# Mutating a nanobody against an AraC/XylS-type protein

The target is an HTH araC/xylS-type domain-containing protein from unclassified Acidobacteriota, possibly just one domain of it.

Target sequence: MKITDFIDNHPGKVDCNLDNICKQLGLALSGRQARRVFRRAMRIGFKEYLKKSRLAFAAEQLKKTTTVPIKAIAADAGYERTAEFGRSFKSLFLLSPTEFRAVWRQNKRAA

Starting nanobody, numbered sequentially along the chain: QVQLQESGGGLVQSGGSLRLSCAASRNGSNGLEMGWYRQAPGNQRELVASIKFFGGAKYVDSVKGRFTISRDIAENTVYLQMNSLNPEDTAVYYCKGIFVDGKELRDYWGKGTQVTVSS

Predicted complex (target, then binder):
Amino acid sequence: MKITDFIDNHPGKVDCNLDNICKQLGLALSGRQARRVFRRAMRIGFKEYLKKSRLAFAAEQLKKTTTVPIKAIAADAGYERTAEFGRSFKSLFLLSPTEFRAVWRQNKRAA
Amino acid sequence: QVQLQESGGGLVQSGGSLRLSCAASRNGSNGLEMGWYRQAPGNQRELVASIKFFGGAKYVDSVKGRFTISRDIAENTVYLQMNSLNPEDTAVYYCKGIFVDGKELRDYWGKGTQVTVSS
């Protein structure tokens, strides 16, 4: 799906407004129509997909580095507020970003 | 405690296809990384394919272009579509997942499902 390819390429830079994404991609769909098509195709809503994509992007960055501040990783993933990022990350991965980075390094799974 | 259950194995002729499924129990988080390993008699268990929570898939060279790993996050399930099977693909296929368990990451393995490819 073109929308998911667009999101997955750079989730931190994707506007959460699906109308704008459709304009950028030249799709003849309203945002409401695009949300309906997206939910049918992906079996999850657009907002939830984008949220999970951003958090997964952040998780990959946390695996790769111990020196980049959590605030910078959150910002690069598209979060304006580090506290919101932290809560959302923990809700999805069951560890805070700081805990996740520490635990990943302990298990030497960076590759 | 996460339990992984494989299904979809069986006997198939060379050139045929199978689709493996691995369902994770609902007691844990979603898998951070899920994958398929295989072990033929007399050999070590080897990675076949793995997939990150979102996006990124990796494949061993011998299956590239023939096998596709995918996952359904909502169902906590990972799949392996195996096309153009040959006798060298015969093995027990194991699902593996990396899950958060308390304040740790732990590996979980399924019991395995037999795939047999006849010539």

All structures and outcomes here are computed predictions, unverified by experiment.

## Step 1: L105Q

What does L105Q do to binding?

Prediction: Greatly reduced binding. In the starting design, Leu105 in the binder's CDR3 rests against the target's Val103 and Trp104. With glutamine, the model finds no reliable pose, suggesting that a polar amide suits this greasy patch poorly. Leucine stays.

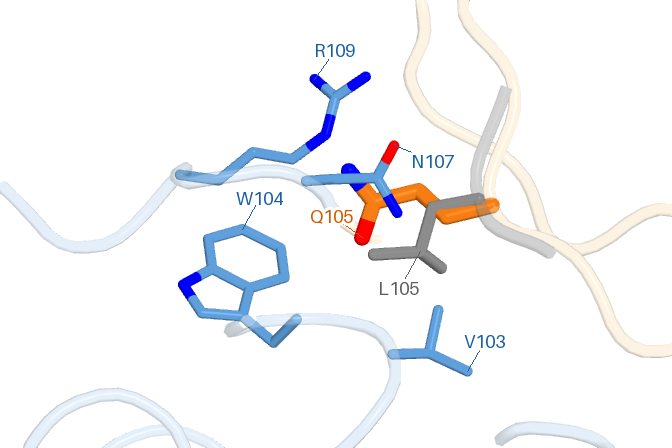
L105Q laid onto the starting pose near Val103, Trp104, Asn107 and Arg109, with the old side chain gray, the new one orange and target residues blue. Throughout, dashed lines are the polar contacts of just the one model drawn; some don't hold up in repeat predictions, and the text doesn't count them.

## Step 2: G102Y

After G102Y, how well does the nanobody bind?

Prediction: Probably about as well as before. Gly102 in CDR3 only grazes the target's Leu95, and the tyrosine ring finds no lasting partner. The binder's neighboring Lys103 stops packing against the target's Glu99, at little apparent cost. The mutation is dropped.

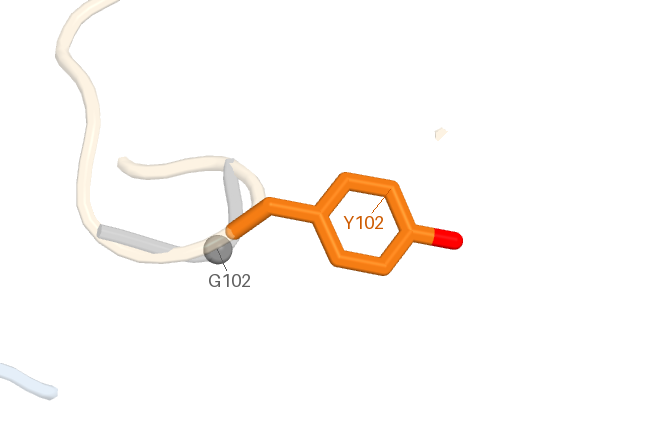
G102Y, with no target residue close enough to draw.

## Step 3: L105I

Does L105I gain or lose affinity?

Prediction: It gains affinity. Isoleucine keeps leucine's contacts with the target's Val103 and Trp104, extends to Leu95, Phe100 and Asn107, and forms a backbone hydrogen bond to Asn107. The binder's Ile98 also settles against Trp104.

Both side chains are equally large and nonpolar, so the benefit probably comes from shape, as isoleucine branches closer to the backbone. L105I becomes the working design.

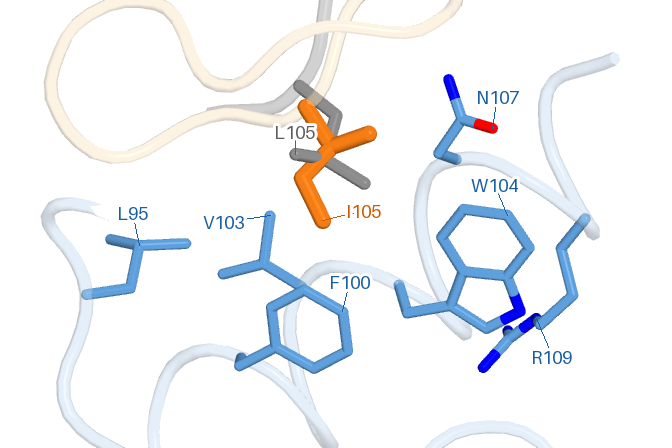
L105I among the target's Leu95, Phe100, Val103, Trp104, Asn107 and Arg109.

## Step 4: I98F

Does I98F bind more tightly than the working design?

Prediction: No, binding is weaker. Ile98 in CDR3 lies against the target's Trp104, whereas phenylalanine holds no stable contact, perhaps because its rigid ring fits badly. The binder's Phe53 also loses the target's Phe93. A salt bridge from framework Asp72 to the target's Arg43 reappears without making up the difference, and Ile98 stays.

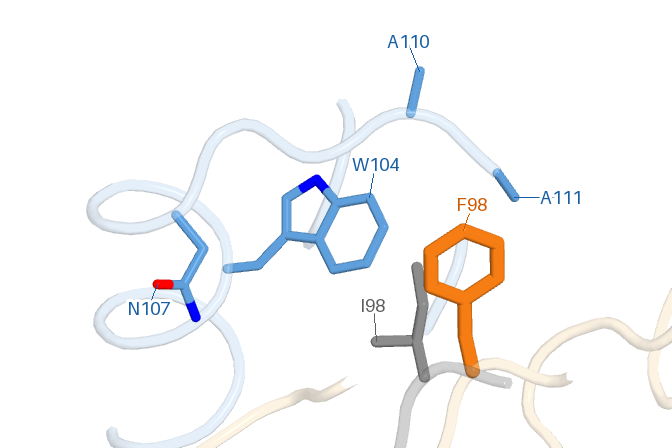
I98F near the target's Trp104, Asn107, Ala110 and Ala111.

## Step 5: G28N

How does G28N affect binding?

Prediction: Unaltered binding. Gly28 in CDR1 just brushes the target's Leu94, and asparagine makes no persistent contact. The binder's Asp72 again pairs with the target's Arg43, so that bridge seems to come and go with unrelated mutations. Glycine stays.

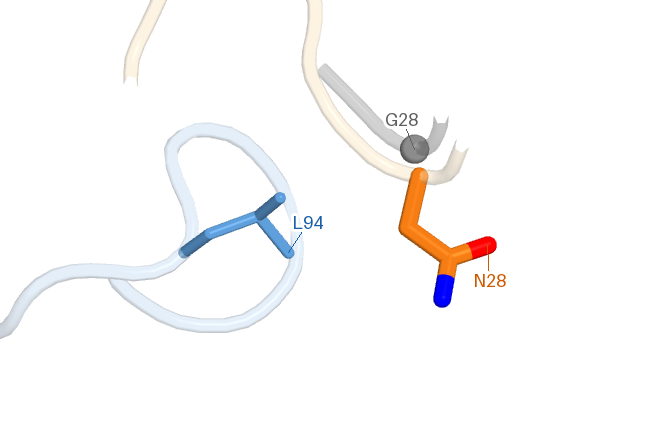
G28N beside the target's Leu94.

## Step 6: S29E+I98E

After S29E+I98E, how well does the nanobody bind?

Prediction: Probably less well than before. In CDR1, Ser29 sits against the target's Leu94, a contact that glutamate gives up. In CDR3, Glu98 keeps isoleucine's contact with the target's Trp104 and adds a salt bridge to Lys63.

Placing charges beside nonpolar surfaces may cost more than the bridge repays, but neither mutation can be blamed individually. Both are discarded.

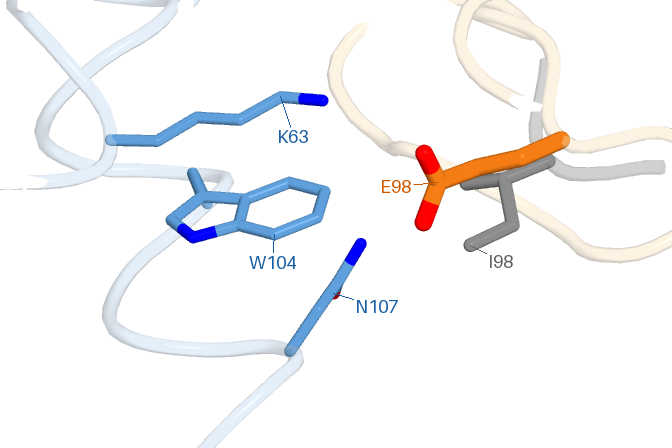
The I98E mutation near the target's Lys63, Trp104 and Asn107.

## Step 7: I105D

Is affinity gained or lost with I105D?

Prediction: It loses a great deal of affinity. The binder's Ile105 nestles among the target's Leu95, Phe100, Val103, Trp104 and Asn107, while aspartate leaves the complex without a dependable pose. Burying a carboxylate there would strip away its water, a likely penalty that echoes the glutamine result. Ile105 stays.

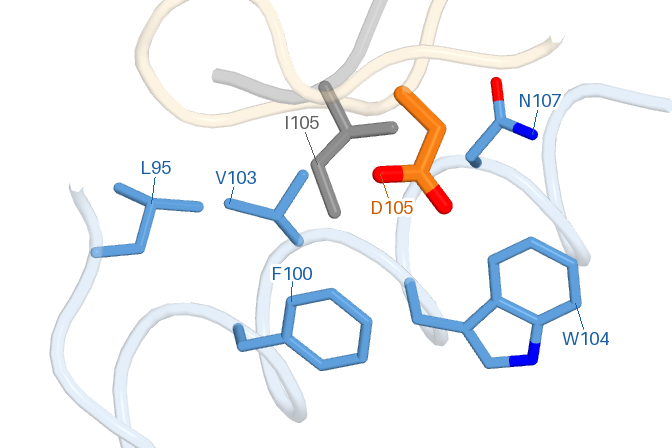
I105D with the target's Leu95, Phe100, Val103, Trp104 and Asn107.

## Step 8: F53W

Does F53W tighten binding to the target?

Prediction: Yes, it binds more tightly. Phe53 in CDR2 contacts the target's Ala56, Leu92 and Phe93, yet tryptophan has no consistent partner, so local packing does not explain the gain.

Elsewhere, the binder's Asn30 replaces Ser29 against the target's Leu94, and the binder's Phe54 lets go of the target's Ser53 and Ala56. Framework Arg71 gains a hydrogen bond to the target's Tyr49, and the Asp72 bridge to Arg43 returns. The larger ring may shift how the nanobody sits. F53W joins L105I in the working design.

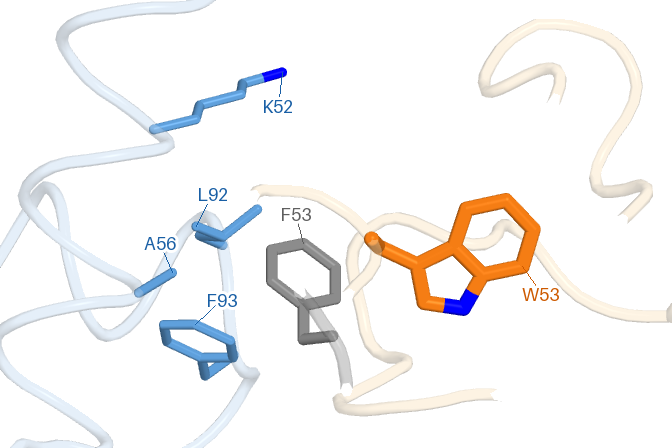
F53W near the target's Lys52, Ala56, Leu92 and Phe93.

## Step 9: I98L+I105V

What does I98L+I105V do to binding?

Prediction: Sharply reduced binding. In the working design's CDR3, Ile98 now has no firm contact, while Ile105 touches the target's Phe100, Val103 and Trp104 and hydrogen-bonds to Asn107 through its backbone. The double mutant yields no trustworthy pose.

Valine is a carbon shorter than isoleucine and may underfill the patch, though this pair cannot separate its effect from leucine's. Neither is kept.

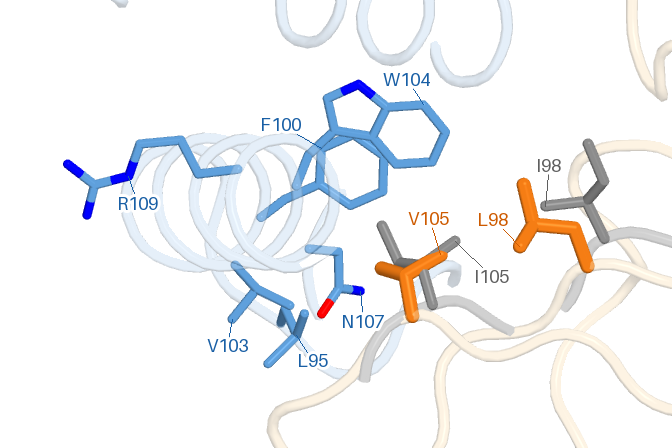
I98L+I105V near the target's Leu95, Phe100, Val103, Trp104, Asn107 and Arg109.

## Step 10: N30A

How well does the nanobody bind after N30A?

Prediction: Probably about as well as before. Asn30 in CDR1 leans on the target's Leu94, and alanine touches both Leu94 and Phe93. A methyl group is a reasonable match for those nonpolar residues, but the added contact brings no clear benefit. The working design is unchanged.

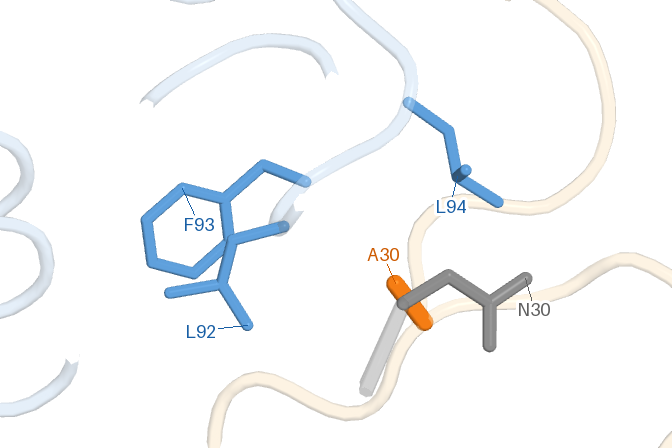
N30A beside the target's Leu92, Phe93 and Leu94.

## Step 11: A57P

Does A57P gain or lose affinity?

Prediction: It loses affinity. Neither alanine nor proline at this CDR2 position holds a contact with the target, so contacts offer no explanation. Proline restricts the backbone and removes an amide hydrogen, which could disturb the loop carrying the binder's Phe54. Ala57 stays.

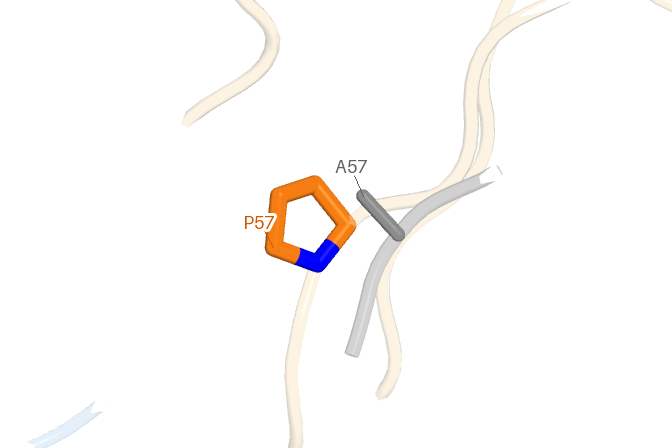
A57P, with no target residue within drawing range.

## Step 12: F54E

Does F54E bind more tightly than the working design?

Prediction: No, binding is far weaker. Phe54 in CDR2 lies against the target's Tyr49 and Lys52, and with glutamate no convincing pose emerges. Although glutamate could in principle pair with lysine, the site seems to need a broad nonpolar face against the tyrosine ring and the lysine's carbon chain. Phe54 stays.

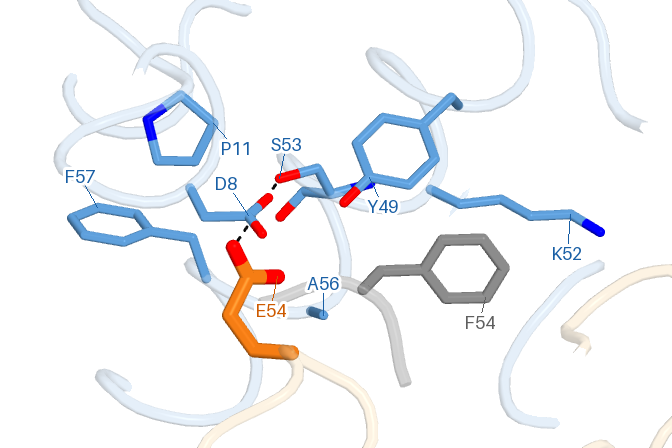
F54E near the target's Tyr49, Lys52, Ser53, Ala56 and Phe57.

## Step 13: N30A+G31I

How does N30A+G31I affect binding?

Prediction: Enhanced binding. In CDR1, Ala30 again adds the target's Phe93 to asparagine's contact with Leu94. Gly31 only skims Phe93, and Ile31 has no lasting target contact.

N30A alone made little difference, which points to G31I, either by itself or together with alanine. Contacts do not reveal why, but replacing flexible glycine may steady the loop. Both mutations enter the working design.

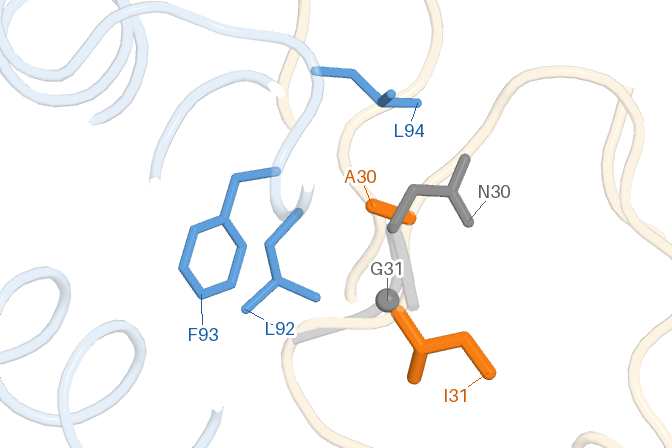
N30A+G31I beside the target's Leu92, Phe93 and Leu94.

## Step 14: I98L

After I98L, how well does the nanobody bind?

Prediction: Probably about as well as before. The binder's Ile98 now rests on the target's Arg109, and leucine trades that for Trp104. This tolerance casts suspicion on I105V in step 9, although the working design has changed since then. Ile98 stays.

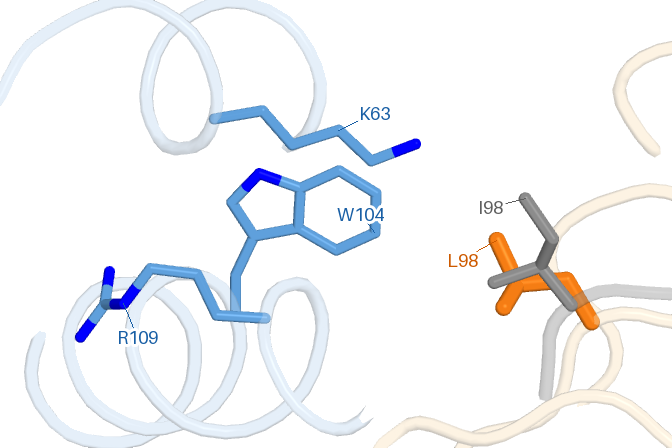
I98L near the target's Lys63, Trp104 and Arg109.

## Step 15: G102E+E104L

Is affinity gained or lost with G102E+E104L?

Prediction: Neither, as affinity is roughly conserved. In CDR3, Glu102 lacks glycine's faint contact with the target's Leu95, and Leu104 grazes the target's Val103 just as glutamate does. The binder's Lys103 gains packing against Leu95, while its Ile105 loses the backbone hydrogen bond to Asn107. These shifts may offset each other, and the pair is dropped.

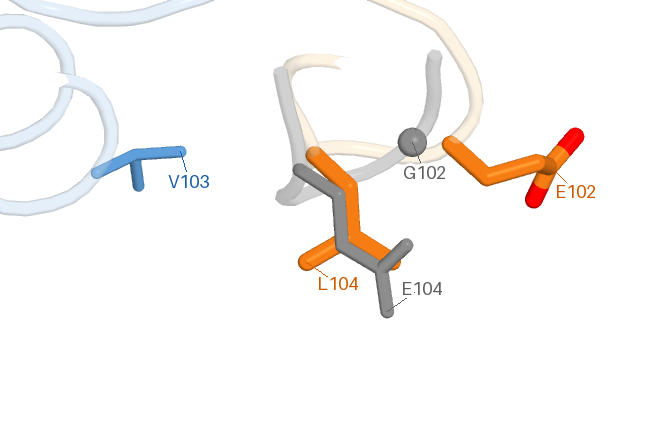
G102E+E104L with the target's Val103.

## Step 16: D101A

Does D101A tighten binding to the target?

Prediction: No, binding is essentially unchanged. Neither aspartate nor alanine at this CDR3 position engages the target steadily, so the charge appears dispensable. The binder's Lys103 again picks up the target's Leu95 without evident benefit. Asp101 stays.

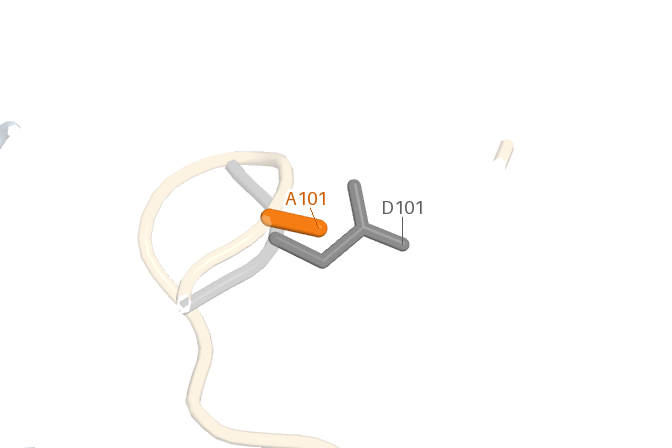
D101A, with no target residue near enough to show.

## Step 17: S29A

What does S29A do to binding?

Prediction: Unaltered binding. Ser29 in CDR1 now makes only glancing contact with the target's Leu94, and alanine does the same. The serine hydroxyl seems to contribute little, and the working design stands.

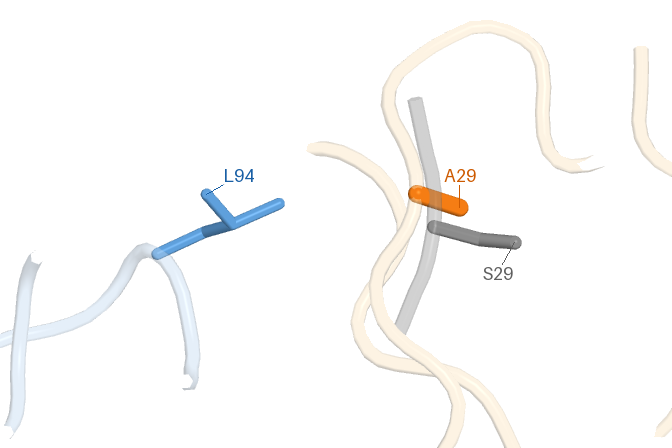
S29A beside the target's Leu94.

## What this target wants

The best design carries N30A+G31I+F53W+L105I. It is predicted to bind far better than the starting nanobody, with moderate confidence in the modelled interface.

Final sequence: QVQLQESGGGLVQSGGSLRLSCAASRNGSAILEMGWYRQAPGNQRELVASIKWFGGAKYVDSVKGRFTISRDIAENTVYLQMNSLNPEDTAVYYCKGIFVDGKEIRDYWGKGTQVTVSS

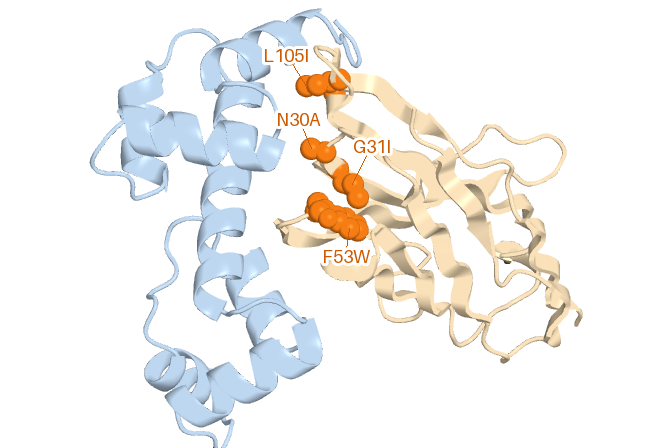
The final complex, with the target pale blue, the binder pale orange and side chains that differ from the start as orange spheres.

The predictions favor well-fitted nonpolar side chains at the main anchors. Binder position 105 does best with isoleucine, against the target's Phe100, Val103 and Trp104. Position 54 prefers phenylalanine to glutamate, against the target's Tyr49 and Lys52, and position 98 accepts isoleucine or leucine.

Further packing comes from the binder's Ala30 and Leu32 around the target's Phe93, its Val100 against Leu95 and Phe100, and its Ile73 against Tyr49. Trp53 and the Ala30 and Ile31 pair are favored too, though Trp53 and Ile31 seem to act indirectly.

Modelled salt bridges complete the interface: binder Lys52 to target Glu60, Arg71 to Asp8, Asp72 and Glu75 to Arg43, Lys103 to Glu99, and Asp107 to Arg109. None of these binder residues is mutated here, so their individual value is unknown.

The predictions argue against polar or charged residues at binder position 105, glutamate at 54, phenylalanine at 98 and proline at 57, and against the pairs S29E+I98E and I98L+I105V. Peripheral positions 28, 101, 102 and 104 tolerate the mutations tried but offer no expected gain.